# Side-chain preferences at an antibody interface with ClpS

ClpS from Rhizobium is an adapter protein of the ATP-dependent Clp protease. The site examined here comprised two helical stretches and their adjoining loops, where hydrophobic residues lay alongside charged ones.

Target sequence: MGSKDGALKPKTATKPRLKRPRLYKVILVNDDYTPREFVILVLRAVFRMSEETGYRVMMTAHKLGTCVVVVCARDIAETKASEATDLAKDAGFPLMFTTEPEE

Starting antibody Fv: VH: QVQLQQSGAELVKPGASVKLSCKASGYVDRHSRWQWVKQRPGQGLEWIGEIRPYIGYINYNQKFKGKATLTVDTSSSTAYMQLSSLTSEDSAVYYCANFSSSSAYWGQGTTLTVSS VL: DVVMTQTPLSLPVSLGDQASISCRSSQSLSFSNGNANLHWYLQKPGQSPKLLIYKISNRASGVPDRFSGSGSGTDFTLKISRVEAEDLGVYFCSQIFLGLVTFGGGTKLEIK

In silico complex, binder last:
């Protein structure tokens, strides 16, 4: 009876993973002060968006209050959110990118 | 460390244009902000505008729109400011600067004299 | 449209005195996060300006600890605890708000 190499019967208690890293959203938060053109420039430079995609993301945030920009690993999401927010802070704008877990 | 070297003094006639340059030596951070500032004799500092080539951002003080044009040649790390339709009010020392969130580098200044 | 008002315009001191320079903005420089891009520069005669203090209270590299900055909202202060001869010159505040940069009018720190 070769039970060890015959793991034909799955054991849910011994499933080999789920070590999948938890993903994070980067979220653009709308404000009434940051010019639309500046928002699009940041989306293109930091998140590699086309001008058209940047415009749609900016307009979604304007209309709904927020917009998800990208979903990625936590370290990357936090780094990009900080970079984008700092570009705005240096210009004296309140533009903010935040992160939160994806469910 | 960054050093900013500005072009030499200029003596020009009213109505002419001039192009001032500001060359960085050393590594310039791609996020750097290139600023231009005017200072007339015995007076304070007046911000002209900035250019951030990484994101393609240019912003002018409203007073200098149409007077100043800012560009950067990123391959040579050289910023330029063109001043047009010069008058005696444009006679000043002009500084370029390169700022980060925790440091600032200023050029030595370029004296512009507009005289008939 | 932010106006920066510096006082005094001229500040005569004796060496070793404490000096205090005020910078007031026509509107608050902070959004809800409390941070402000308020900086201080010193311009010595015949030289370009040099950064002393960034973001209200952070000393730039190589700036002696006798310099300190404070303030919030519309009111900001630069203090020099013991003035030395190398501190003489014109002090400017600056700010960045909504993409625009404004300098204060300057304060000349001079002997007597």
């Amino acid at each position: 009876m070769g039970s060890k190499d015959g793991a034909l019967k799955p054991k849910t208690a011994t499933k080999p993973r789920l070590k999948r890293p938890r993903l994070y959203k980067v979220i653009l938060v709308n404000d009434d002060y940051t010019p639309r053109e500046f928002v699009i420039l940041v989306l293109r430079a930091v998140f590699r968006m086309s001008e058209e995609t940047g415009y749609r993301v900016m307009m979604t945030a304007h209309k709904l209050g927020t917009c998800v920009v990208v979903v990625c690993a936590r370290d990357i999401a936090e780094t990009k959110a900080s970079e984008a927010t700092d570009l705005a802070k240096d210009a004296g704008f309140p533009l903010m990118f935040t992160t939160e877990p994806e469910e | 460390q960054v050093q900013l070297q500005q072009s030499g003094a200029e003596l020009v006639k009213p109505g002419a244009s001039v192009k001032l340059s500001c060359k960085a030596s050393g590594y310039v951070d791609r996020h750097s902000r290139w600023q231009w500032v005017k200072q007339r004799p015995g007076q304070g500092l007046e911000w002209i505008g900035e250019i951030r080539p990484y994101i393609g951002y240019i912003n002018y003080n409203q007073k200098f729109k149409g007077k100043a044009t800012l560009t950067v040649d990123t391959s040579s790390s050289t910023a330029y400011m063109q001043l047009s339709s010069l008058t005696s009010e444009d006679s000043a020392v002009y500084y370029c600067a390169n700022f980060s969130s925790s440091s600032a580098y200023w050029g030595q200044g370029t004296t512009l004299t507009v005289s008939s | 449209d932010v106006v920066m008002t510096q006082t005094p315009l001229s500040l005569p001191v004796s060496l070793g005195d404490q000096a205090s320079i005020s910078c007031r903005s026509s509107q608050s420089l902070s959004f809800s996060n409390g941070n402000a891009n308020l900086h201080w520069y010193l311009q010595k005669p015949g030289q370009s300006p040099k950064l002393l203090i960034y973001k209200i209270s952070n000393r730039a590299s190589g700036v002696p600890d006798r310099f300190s900055g404070s303030g919030s909202g519309t009111d900001f202060t630069l203090k020099i605890s013991r003035v030395e001869a190398e501190d003489l010159g014109v002090y400017f505040c600056s700010q960045i708000f909504l993409g625009l940069v404004t300098f204060g009018g300057g304060t000349k720190l001079e002997i007597k």

All structures and binding outcomes were computational predictions, and none was measured. Residues were numbered sequentially along each chain, without an antibody numbering scheme. Each round modified the incumbent, the best design so far, and was judged against it.

## Around target residues 83 to 91

Round 1 combined R to K at heavy-chain positions 30, 33 and 52 with I to P at light-chain position 96, and was expected to reduce affinity greatly. R30 had formed a salt bridge with target E83, R33 and R52 had hydrogen-bonded to the target backbone at D90 and L87, and I96 had rested against target A91. The variant could not be placed reliably, and no single mutation could be blamed.

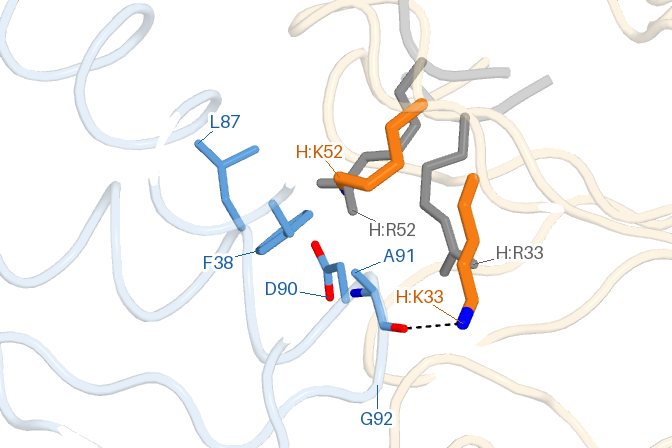
R to K at heavy-chain positions 52 and 33, with old side chains gray, new ones orange and target F38, L87, D90, A91 and G92 blue. Only one of the repeated predictions is pictured each time, with dashes for its possible hydrogen bonds; the text goes by what most predictions agree on, which may be fewer bonds.

In round 2, I to F at light-chain position 96 was also expected to reduce affinity sharply. Isoleucine had fitted against target A91, whereas phenylalanine left the binding arrangement uncertain. The space may have been too small for a ring.

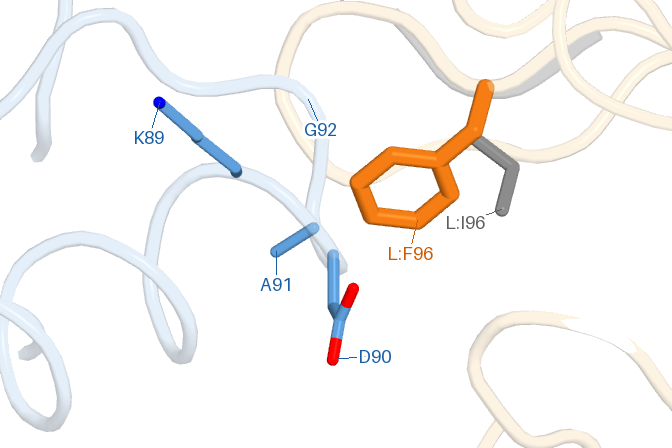
I to F at light-chain position 96, overlaid on the earlier design's pose, with target K89, D90, A91 and G92.

N to D at light-chain position 33, in round 3, was expected to enhance affinity greatly and was carried forward. Asparagine had no consistent partner, and aspartate only grazed target K89, although attraction between their opposite charges plausibly helped. Among accompanying shifts, heavy-chain R33 exchanged its earlier contacts with target D90 for a salt bridge, and heavy-chain R52 gained contacts with target D90 and A91.

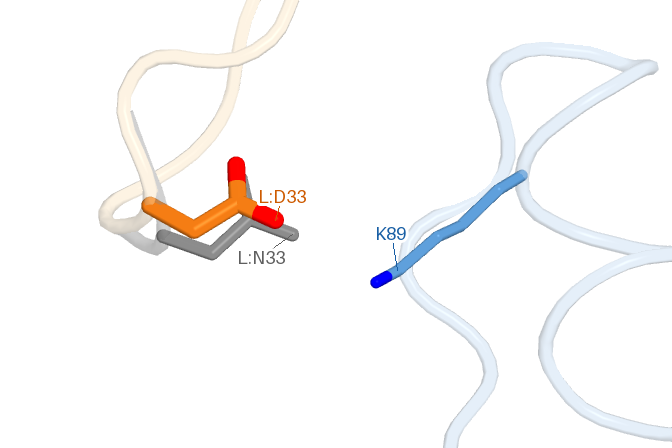
N to D at light-chain position 33, beside target K89.

## Light-chain CDR3 and the target loops

Round 4 introduced L to N at light-chain position 98, which was expected to reduce affinity and was set aside. The backbone hydrogen bond to target G92 survived, but packing against target Y33 and F93 disappeared. A polar amide probably covered these rings less well than leucine.

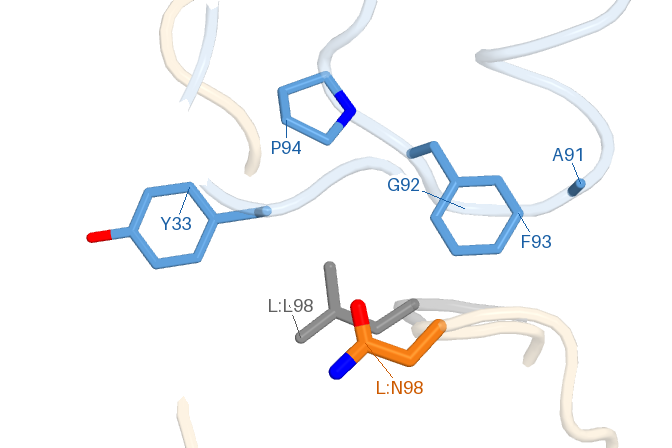
L to N at light-chain position 98, with target Y33, A91, G92, F93 and P94.

With F to L at light-chain position 97, round 5 left expected affinity essentially unchanged, and the incumbent stood. Both residues merely brushed target A91 and G92, suggesting a peripheral role. Heavy-chain Y54 lost a hydrogen bond to target E83 without evident net cost.

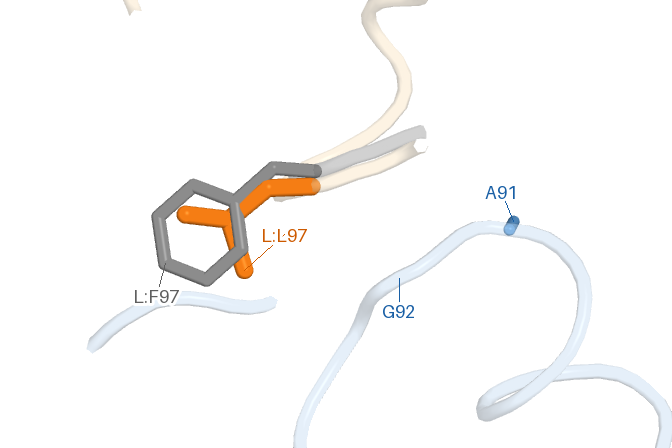
F to L at light-chain position 97, near target A91 and G92.

In round 6, L to Y at light-chain position 98 was expected to reduce affinity substantially. Tyrosine kept leucine's contacts and added target P94, while heavy-chain R52 lost its hold on target D90 and A91 and settled against L87. The larger ring may have disturbed the wider fit, but its own contacts did not explain the result.

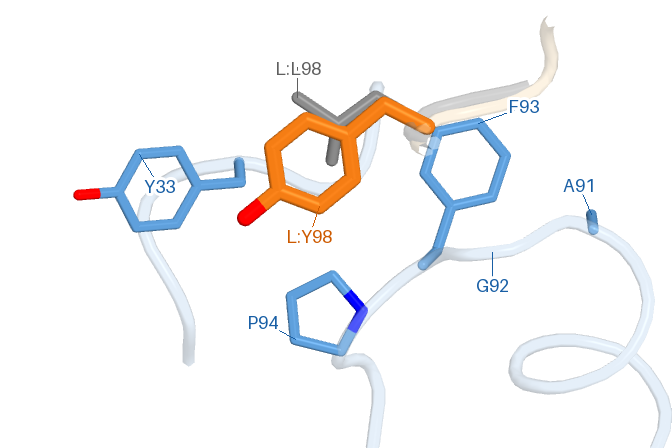
L to Y at light-chain position 98, with target Y33, A91, G92, F93 and P94.

## Heavy-chain CDR2 and the helical face

Round 7, G to F at heavy-chain position 56, made little difference to expected affinity and was not retained. Either residue only skimmed target L41, so the ring apparently found nothing useful to cover.

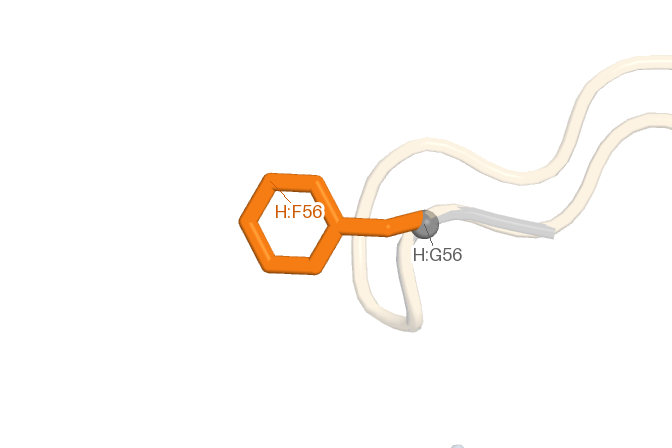
G to F at heavy-chain position 56, with no target residue close enough to draw.

Round 8 joined Y to W at heavy-chain position 57 with three light-chain mutations: N to E at position 35, F to L at position 97 and L to N at position 98. Together they were expected to enhance affinity, and all entered the incumbent. Tryptophan kept tyrosine's contacts with target F38 and L41 and extended to P35, E37 and F93. Light-chain E35 formed a salt bridge with target K89, where asparagine had made no lasting contact.

Light-chain L97 remained peripheral, and N98 again kept only its backbone bond. Because these two mutations had been neutral and unfavorable alone, the gain probably came from W57, E35 or both, though neither was isolated.

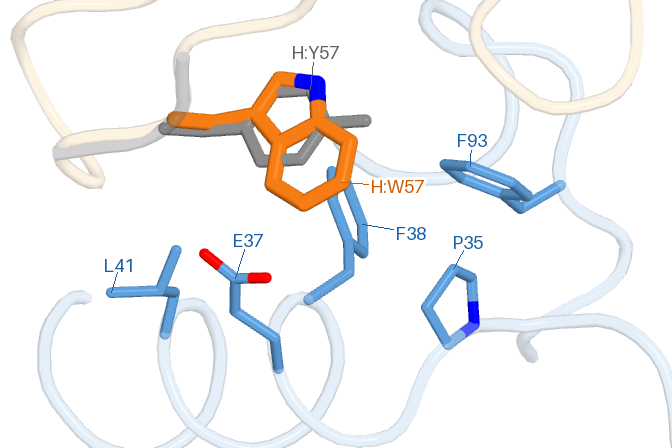
Y to W at heavy-chain position 57, with target P35, E37, F38, L41 and F93.

For Y to D at heavy-chain position 54, in round 9, a large reduction in affinity was expected. Tyrosine had lain against target A45 and L87 and hydrogen-bonded to E83 and the A45 backbone. Aspartate scarcely reached this surface, and its charge may have been unwelcome near E83.

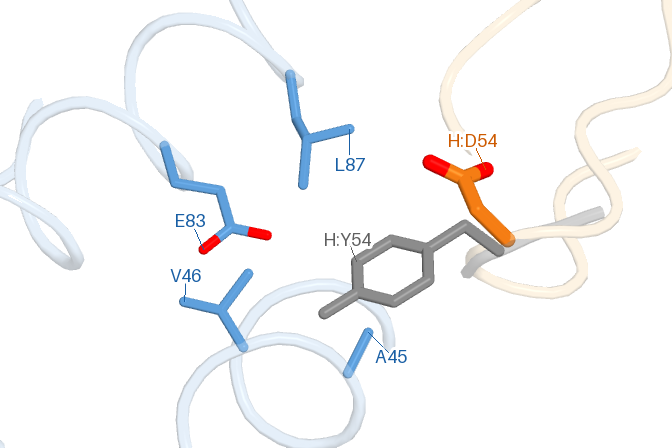
Y to D at heavy-chain position 54, with target A45, V46, E83 and L87.

I to V at heavy-chain position 55 was expected to reduce affinity in round 10. Isoleucine had covered target F38, L41 and A45, whereas valine met only L87. One carbon fewer apparently put that hydrophobic patch out of reach.

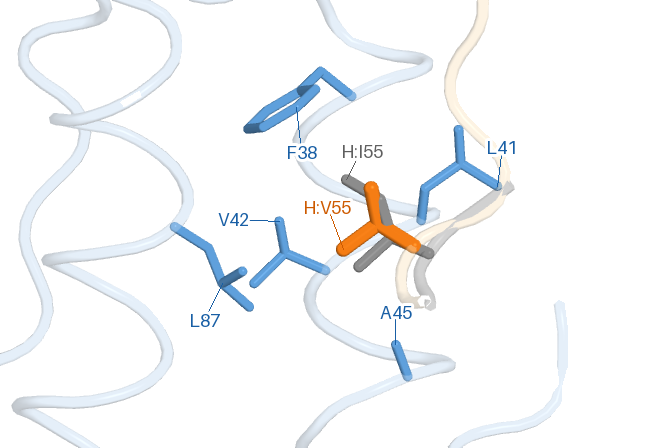
I to V at heavy-chain position 55, with target F38, L41, V42, A45 and L87.

## Along the helix bearing target E83 and A91

Round 11 brought R to I at heavy-chain position 30, which was expected to enhance affinity and was retained. The salt bridge to target E83 vanished, and isoleucine found no stable partner. The contacts therefore did not explain the gain.

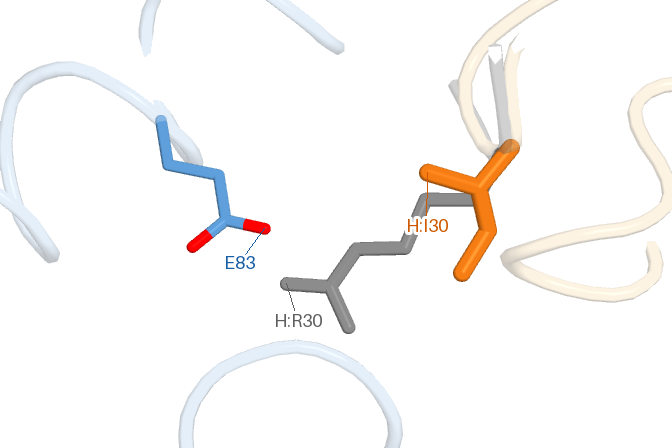
R to I at heavy-chain position 30, with target E83.

In round 12, I to R at light-chain position 96 was expected to reduce affinity severely. Arginine still met target A91 and added G92 and a hydrogen bond to the D90 backbone, but heavy-chain H31 lost its contacts with target E83 and L87. As with phenylalanine, extra bulk here seemed to disrupt the fit.

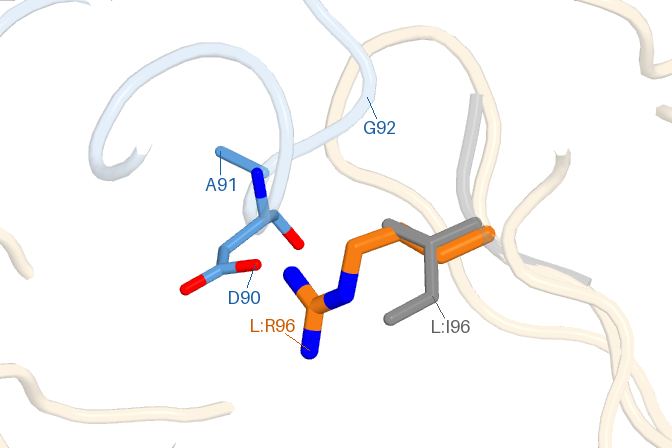
I to R at light-chain position 96, with target D90, A91 and G92.

G to M at light-chain position 99, in round 13, produced a steep drop in expected affinity. Methionine preserved the backbone bond to target A91 and nestled against F38, A91 and F93, while heavy-chain W57 lost contact with target F93. The new side chain may have crowded the tryptophan or strained a loop suited to glycine.

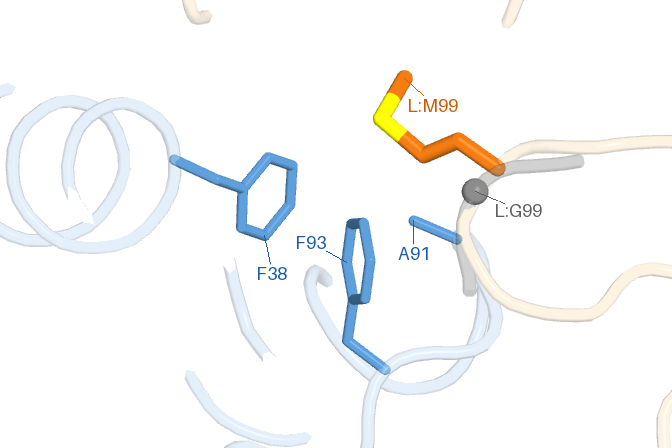
G to M at light-chain position 99, with target F38, A91 and F93.

Round 14 tested H to V at heavy-chain position 31 and was expected to reduce affinity greatly. Valine stayed against target L87 but lost histidine's packing and hydrogen bond with E83. New polar contacts from heavy-chain R33 and R52 apparently could not compensate.

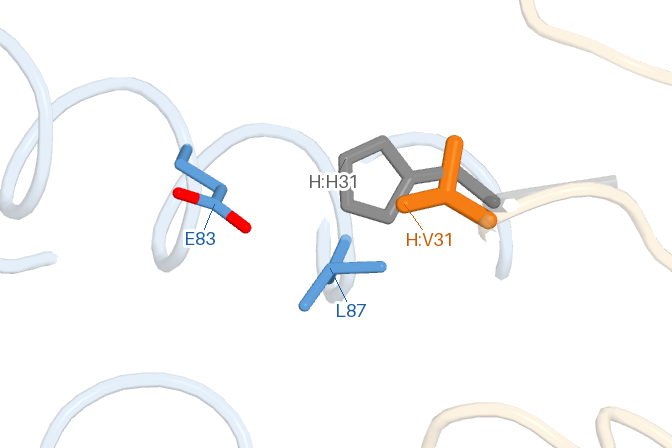
H to V at heavy-chain position 31, with target E83 and L87.

After Y to I at heavy-chain position 54, in round 15, much lower affinity was expected. Isoleucine maintained none of tyrosine's contacts with target A45, E83 and L87, and heavy-chain H31 also lost its bond to E83. Together with the aspartate result, this suggested a need for tyrosine's reach and hydroxyl group.

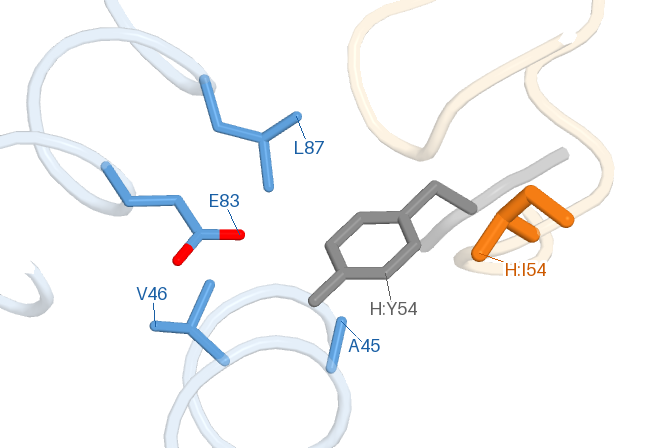
Y to I at heavy-chain position 54, with target A45, V46, E83 and L87.

Round 16 combined heavy-chain H to Y at position 31, R to G at position 52 and I to K at position 55 with light-chain F to I at position 31. The set was expected to reduce affinity drastically. The original residues had engaged both target helices and G92, and no dependable complex emerged without them. Their individual contributions could not be separated.

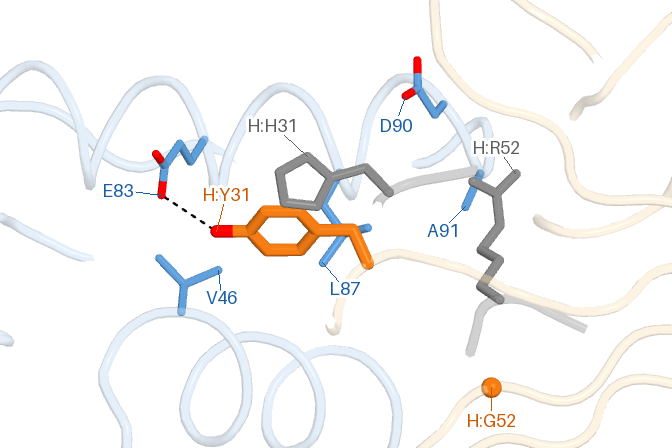
Heavy-chain H to Y at position 31 and R to G at position 52, with target V46, E83, L87, D90 and A91.

## The interface as a whole

The best design arose in round 11 and was expected to have far higher affinity than the starting antibody. It carried heavy-chain I30 and W57 and light-chain D33, E35, L97 and N98, and its interface was predicted with confidence.

Final sequence: VH: QVQLQQSGAELVKPGASVKLSCKASGYVDIHSRWQWVKQRPGQGLEWIGEIRPYIGWINYNQKFKGKATLTVDTSSSTAYMQLSSLTSEDSAVYYCANFSSSSAYWGQGTTLTVSS VL: DVVMTQTPLSLPVSLGDQASISCRSSQSLSFSDGEANLHWYLQKPGQSPKLLIYKISNRASGVPDRFSGSGSGTDFTLKISRVEAEDLGVYFCSQILNGLVTFGGGTKLEIK

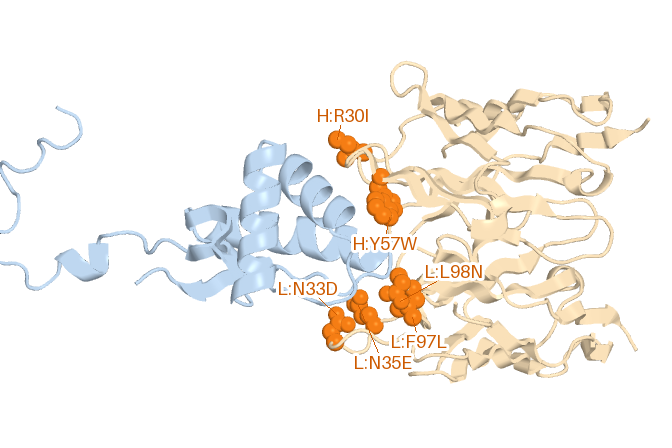
The final complex, with the target pale blue, the binder pale orange and side chains that differ from the start as orange spheres.

On the heavy chain, the predictions favored broad hydrophobic coverage of target F38 and L41 by I55 and W57, with hydrogen-bonding rings, H31 and Y54, near target E83 and L87. On the light chain, they favored acidic D33 and E35, both of which ultimately formed salt bridges with target K89. Support for W57 and E35 came only from a combined round.

Around target A91 and G92, the predictions favored a medium-sized aliphatic residue at light-chain position 96, glycine at 99, and backbone hydrogen bonds from 98 and 99. At 98, leucine outperformed both asparagine and tyrosine in single mutations, although the best design carried asparagine. The changes to avoid, on these predictions, were added bulk at light-chain positions 96, 98 and 99, even when it created new contacts, and smaller side chains at heavy-chain positions 31, 54 and 55.